Editing a minibinder against a UPF0033 domain-containing protein

The target is a UPF0033 domain-containing protein, or one domain of it: MTATGDPFPQPAKTLDCVGLYCPEPVFRTREEITSVPVGQILEVLADDPASESDIKSWAKHAGHELISIEKVKGGFRFLIRRLV

The binder starts from this sequence: QEEAEARRILAGIDADMVRLFEEHVPERQRLNEERLARAMREGSEAERRRVLRLFLGAQRFARLAREQIREWRREQ

Computed backbone of the complex, before any changes:
Amino acid sequence: MTATGDPFPQPAKTLDCVGLYCPEPVFRTREEITSVPVGQILEVLADDPASESDIKSWAKHAGHELISIEKVKGGFRFLIRRLV
Amino acid sequence: QEEAEARRILAGIDADMVRLFEEHVPERQRLNEERLARAMREGSEAERRRVLRLFLGAQRFARLAREQIREWRREQ
């Protein structure tokens, strides 16, 4: 059960950025979220260390909800709810 | 082709993305070089080829990003 009260968030879409180097993951995330309906979730996978701070900062400034960042084998799993 | 795809992704660049790119350029380059160096030291032949290909793609993407940022600035 997450702190957001969404125990099993189901993404509408997954963007796989594993292997990509900064700044490409955050640029691709910005592009991809426009295809996700407002209110729904984009899942992003990345293993570039700079992507954690880049995507967190971008989501905040863009007005989206960063639901979670989970450290997974070899990288990170972001869940981002599109708000605008 | 990969260059055309990168240009499509970069075409939507805005002030926030420019700031993100430019604030950390030296650190991003250092991290990219470290990932390549590690693969060359410790990787299998297949891993070395994969990481080198990804590194070269990252260098191309960064070059195209700098070009797009210059163009974006001229239009501001």

All structures here are computer models, and every effect on binding is a prediction that no experiment has tested.

What happens when the binder takes L20Y and F61L together? Its L20, on the second helix, rests against target W58, while its F61, on the third, covers target P23, E24 and F27. Predicted affinity is about the same, so the starting design remains the parent, the best design so far. The tyrosine reaches target P23 and V26 and hydrogen-bonds to D54, while the smaller leucine at 61 loses target P23. Gains and losses may cancel, but this trial cannot separate them.

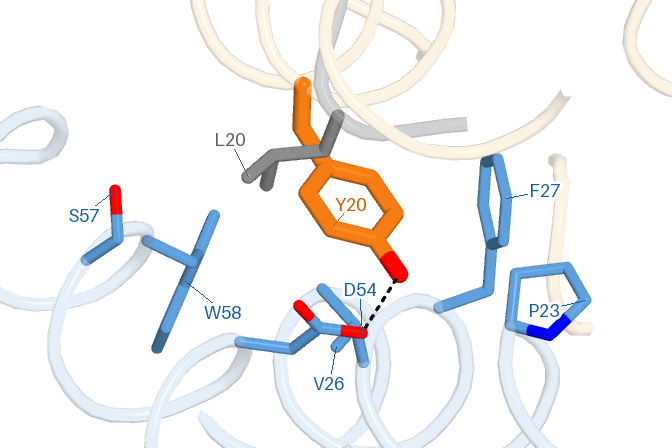
L20Y near target P23, V26, D54 and W58, with the old side chain in gray, the new one in orange and target residues in blue. Here and below, any dashes link polar atoms that lie close in one sampled model; the description keeps to bonds found in a majority of the models.

How does D16F fare, replacing a second-helix aspartate that only grazes target H61? Predicted affinity is much higher, and this variant becomes the parent. The phenylalanine lies against target S57, W58 and H61. Nearby, binder D14 gains a hydrogen bond to target H61, and the backbones of binder I9 and A11 bond to target R30. The ring probably buries an aromatic patch that a short, charged side chain leaves uncovered.

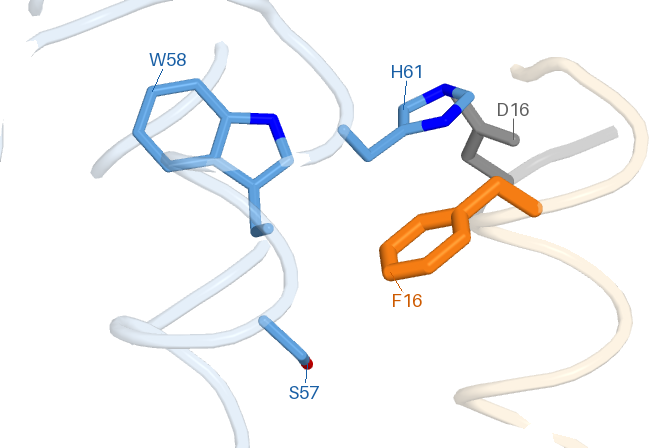
D16F beside target S57, W58 and H61.

What does a positive charge do at binder position 61? F61R replaces the ring lying against target E24 and F27, and is predicted to impair binding severely. The arginine forms salt bridges with target E24 and E31, but the binder's first helix loses its own to target R28 and E31. The new charge pairs seem a poor trade for those and for a nonpolar ring. The parent keeps F61.

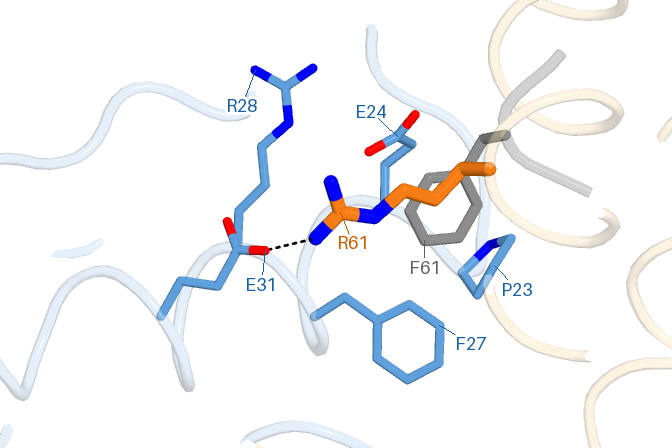
F61R with target E24, F27, R28 and E31.

Does the branching of binder L20 matter? In the parent it touches target V26 and D54, and L20I swaps it for its isomer. The edit is predicted to be harmless, with no gain to carry forward. Isoleucine only skims target P23, V26 and D54, while binder H24 picks up target C22. A snug fit at position 20 may not be essential.

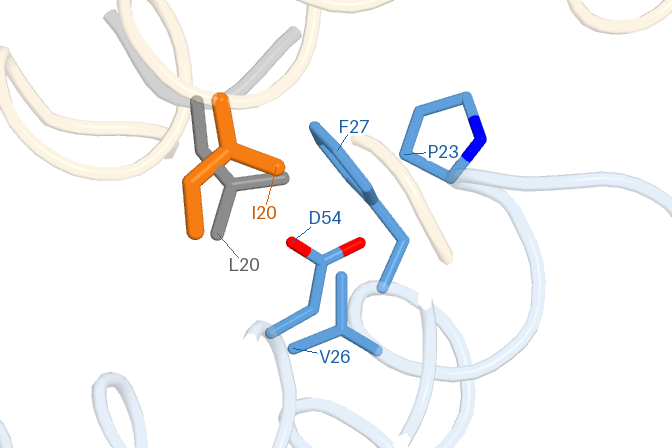
L20I among target P23, V26, F27 and D54.

What about Q1N together with H24R? Binder Q1 has no lasting contact with the target, whereas H24, on the second helix, hydrogen-bonds to target D54. The pair is predicted to improve binding, and both edits pass into the parent. The asparagine stays unengaged, but the arginine forms a salt bridge with target D54 and lies along P23 and A50. That charge pairing is the likelier source of the gain, although neither edit is tried alone.

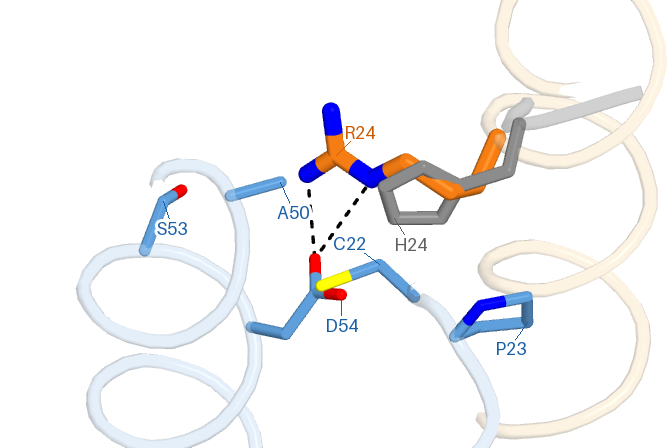
H24R near target C22, P23, A50 and D54.

How does the second helix respond to R28M, which replaces a binder arginine paired with target D48? Predicted affinity is higher, so the edit is kept. Methionine settles against target Y21, C22 and P23, and binder L31 gains contact with target Y21. Binder R35 also gives up its salt bridge to target D48 and bonds to the backbone of target G19. Covering this loop with nonpolar atoms appears to be worth more than the lost charge pairs.

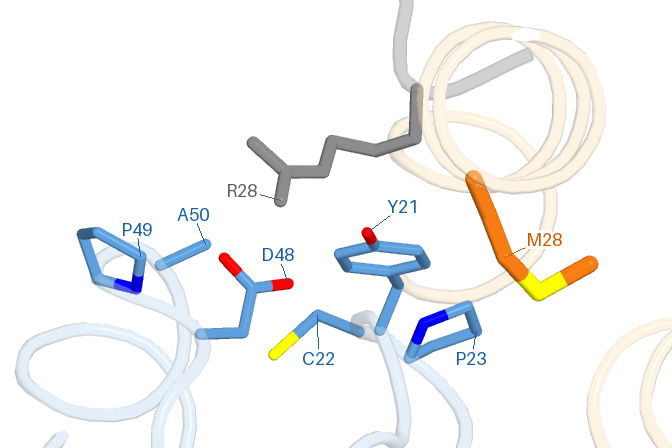
Binder edit R28M with target Y21, C22, P23 and D48.

What difference does a hydroxyl make? F61Y adds one to the binder ring that sits over target P23, E24 and F27. Predicted affinity is far lower, and the edit is dropped. Tyrosine keeps target E24 and F27 but loses P23, a small change in contacts for so large an effect. The hydroxyl may be crowded, or cut off from water without a partner.

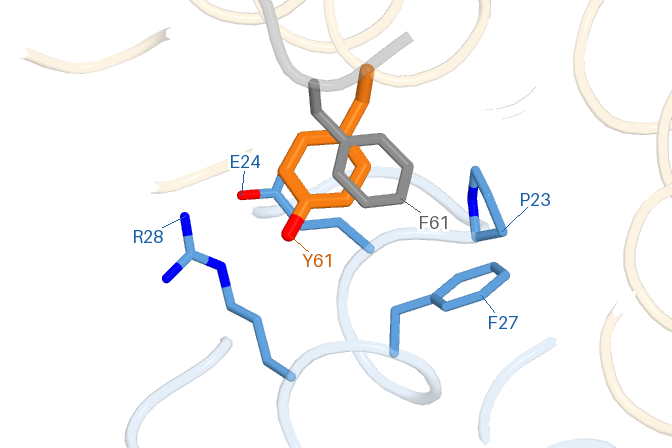
F61Y beside target P23, E24, F27 and R28.

What do L54I and A58L do on the third helix? In the parent, binder L54 just brushes target G19 and L20, and binder A58 hardly reaches target E24. Together the edits are predicted to be harmful, and neither is kept. Both new side chains make only glancing contact, and binder F61 slips off target P23. Extra bulk or different branching could be shifting the helix, with either edit responsible.

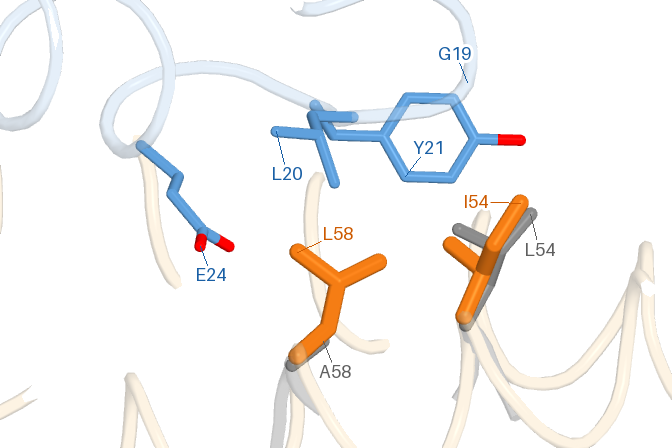
L54I and A58L near target G19, L20, Y21 and E24.

Does side-chain size matter in the loop after the first helix? A11M lengthens a binder residue whose backbone hydrogen-bonds to target R30. Predicted affinity is essentially unchanged, and the parent stands. Methionine makes the same bond and adds no contact, as one might expect when the backbone does the work.

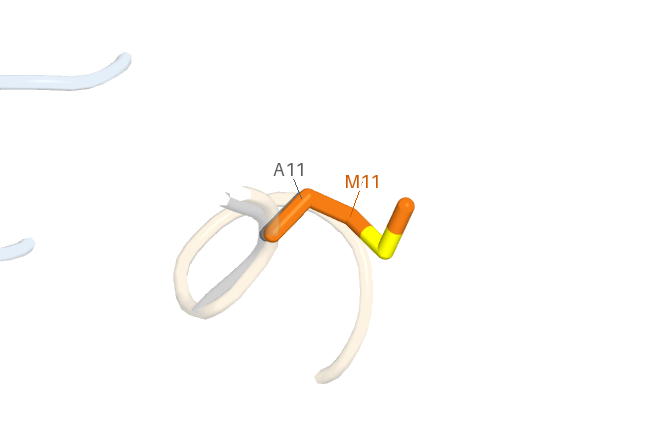
A11M, with no target residue close enough to be drawn.

What follows from editing two second-helix neighbors, L20M and F21R? Binder L20 meets target P23, V26 and D54, and binder F21 leans on target P23 and F27. The combination is predicted to be very harmful and is set aside. Neither new residue holds target P23, although methionine reaches W58, and the binder's loop loses hydrogen bonds to target R30 and H61. Since position 20 tolerates other edits, a charge on this nonpolar patch is the main suspect, but the trial does not isolate it.

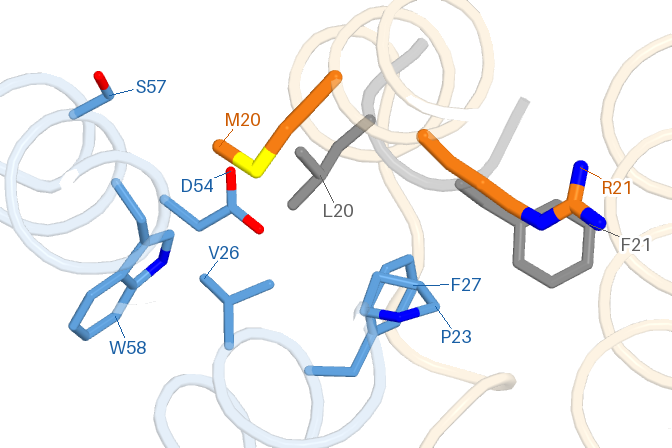
L20M and F21R among target P23, V26, F27, D54 and W58.

Are two positive side chains interchangeable? R24K replaces the binder arginine that runs along target C22 and P23 and pairs with D54. Predicted affinity is lower, so arginine stays. Lysine preserves the salt bridge but loses target P23, and binder L20 and M28 shed contacts too. Charge alone seems insufficient, and arginine's longer reach and broad, flat tip may help seat the helix.

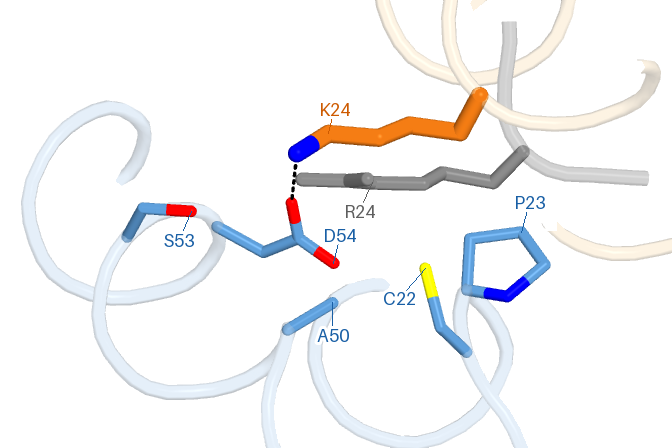
R24K with target C22, P23 and D54.

And if R24K comes with M28Y? The parent's R24 pairs with target D54, and its M28 spans target Y21, C22 and P23. This pair is predicted to impair binding as well, leaving the parent in place. Lysine retains only the salt bridge, while tyrosine leaves target Y21, reaches A50 and hydrogen-bonds to D54. Binder L31 also moves off target Y21. The new contacts apparently fail to offset the losses, though the tyrosine's own effect is unclear.

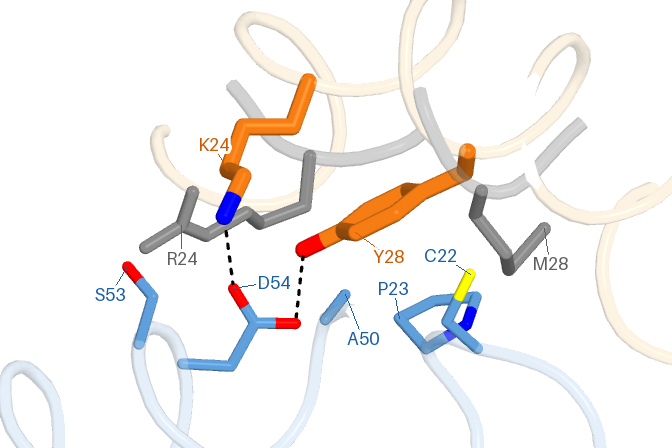
R24K and M28Y near target C22, P23, A50 and D54, with the old binder laid onto the new pose.

How much does the side chain of binder R35 contribute? From the second helix it lies against target Y21 and hydrogen-bonds to both that residue and the backbone of target G19. R35G removes it entirely, and predicted affinity stays about level, so the parent is unchanged. Glycine makes no lasting contact. Perhaps the arginine's bonds barely repay the cost of shedding water and holding a flexible side chain still.

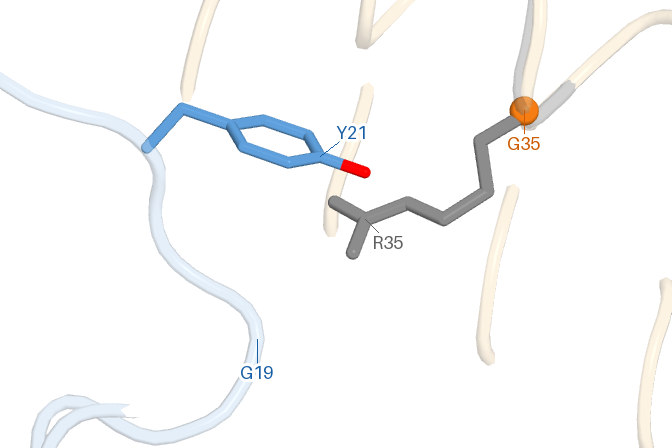
R35G beside target G19 and Y21.

What is the effect of L10A, which trims a first-helix leucine touching target F27? It is predicted to be harmless but brings no advantage, and is not adopted. Alanine has no steady contact, and the backbone bonding to target R30 shifts from binder A11 and G12 to binder R8. Other binder residues still surround target F27, which probably makes this leucine dispensable.

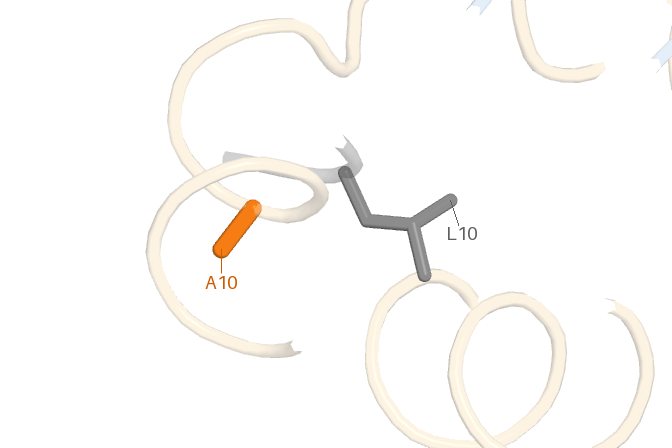
L10A, with the old binder laid onto the new pose and no target residue near enough to be drawn.

Does shape matter next door? I9L rearranges the binder side chain that rests on target F27, R28 and E31. Predicted affinity hardly moves, and the parent keeps isoleucine. Leucine loses target F27, holds R28 and E31, and bonds through its backbone to R30. This part of the target seems to accept either shape.

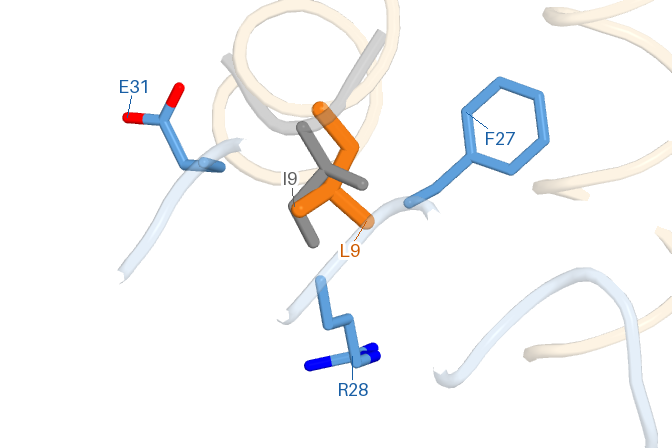
I9L with target F27, R28 and E31.

How does a short, branched residue do at binder position 35? R35V replaces the arginine bonded to target G19 and Y21. It is predicted to be harmful and is left behind. Valine touches target Y21, but binder M28 and L31 lose that ring, and binder L20 loses target P23. Because glycine is tolerated here, disturbed packing among these neighbors is a better explanation than the missing hydrogen bonds.

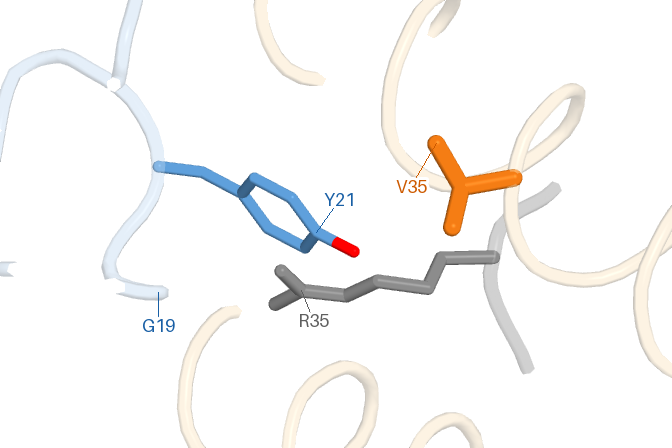
R35V near target G19 and Y21.

What does a longer reach do on the third helix? L54M replaces the binder leucine that lightly touches target G19 and L20. Predicted affinity is much lower, so leucine remains. The methionine and binder A58 both meet target Y21, while binder L31 loses it and binder L20 and M28 come away from target P23. The third helix may be gaining contact at the expense of the second.

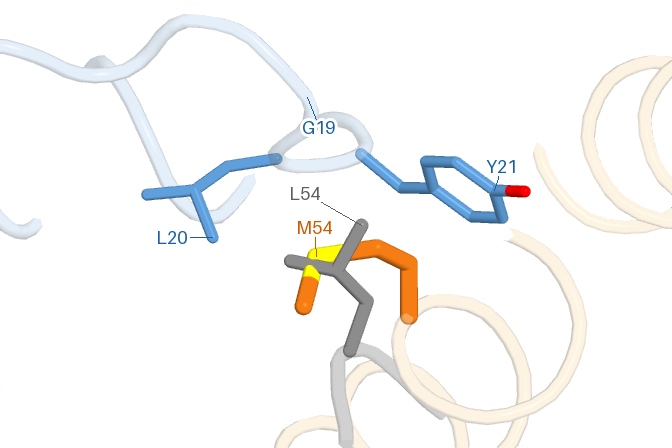
L54M beside target G19, L20 and Y21.

How does an aromatic ring suit binder position 35? R35F exchanges the arginine, with its hydrogen bonds to target G19 and Y21, for phenylalanine. The edit is predicted to impair binding and is not kept. The new ring contacts target Y21, but binder M28 loses target Y21 and P23, and binder L31 also leaves that tyrosine. As with valine, a nonpolar side chain here seems to compete with better-placed neighbors.

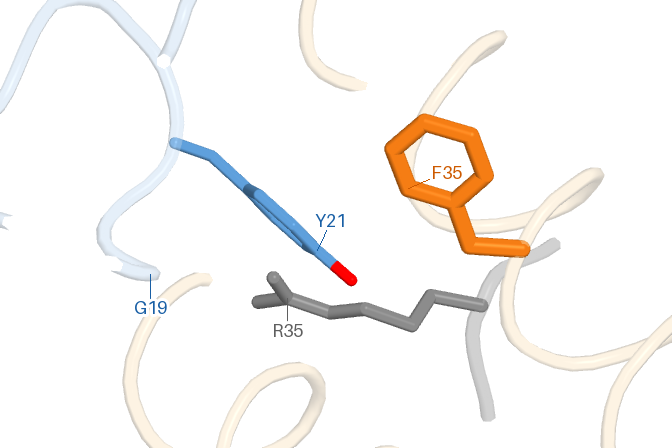
R35F with target G19 and Y21.

The best design overall carries Q1N, D16F, H24R and R28M. Its predicted affinity is far higher than that of the starting design, and its interface is modeled with confidence. Its sequence is: NEEAEARRILAGIDAFMVRLFEERVPEMQRLNEERLARAMREGSEAERRRVLRLFLGAQRFARLAREQIREWRREQ

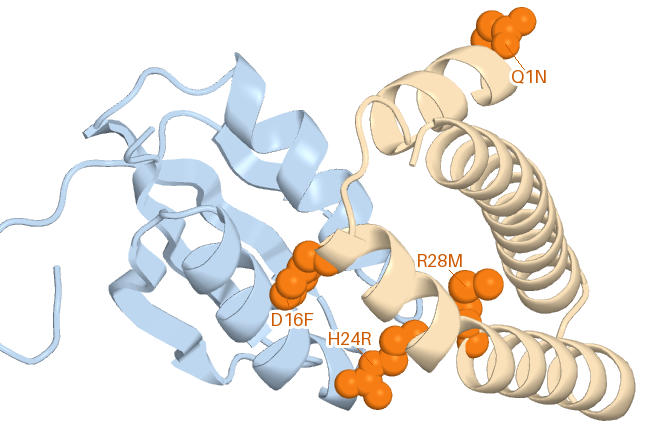
The whole final complex, with the target in pale blue, the binder in pale orange and the side chains changed by Q1N, D16F, H24R and R28M as orange spheres.

Against this target, the predictions favor a largely nonpolar face centered on the binder's second helix. They call for phenylalanine at binder position 16 against target S57, W58 and H61, and methionine at 28 against target Y21, C22 and P23. Between these, position 24 does best with arginine, which pairs with target D54 while also covering P23. Binder F61 belongs over target P23, E24 and F27. Binder M17 and F21 complete the cover of target F27, though neither is tested alone. There is more freedom at binder positions 9, 10, 11 and 20, where the single nonpolar swaps tried change little.

The predictions argue against arginine or tyrosine at binder position 61, lysine at 24 and, less certainly, a charge at 21. Around target Y21, they disfavor valine or phenylalanine at binder position 35, where arginine and glycine both serve, as well as methionine at 54 and the pairing of L54I with A58L. Many of these edits loosen the binder's modeled hold on target P23, so a new contact is best judged alongside whatever it displaces there.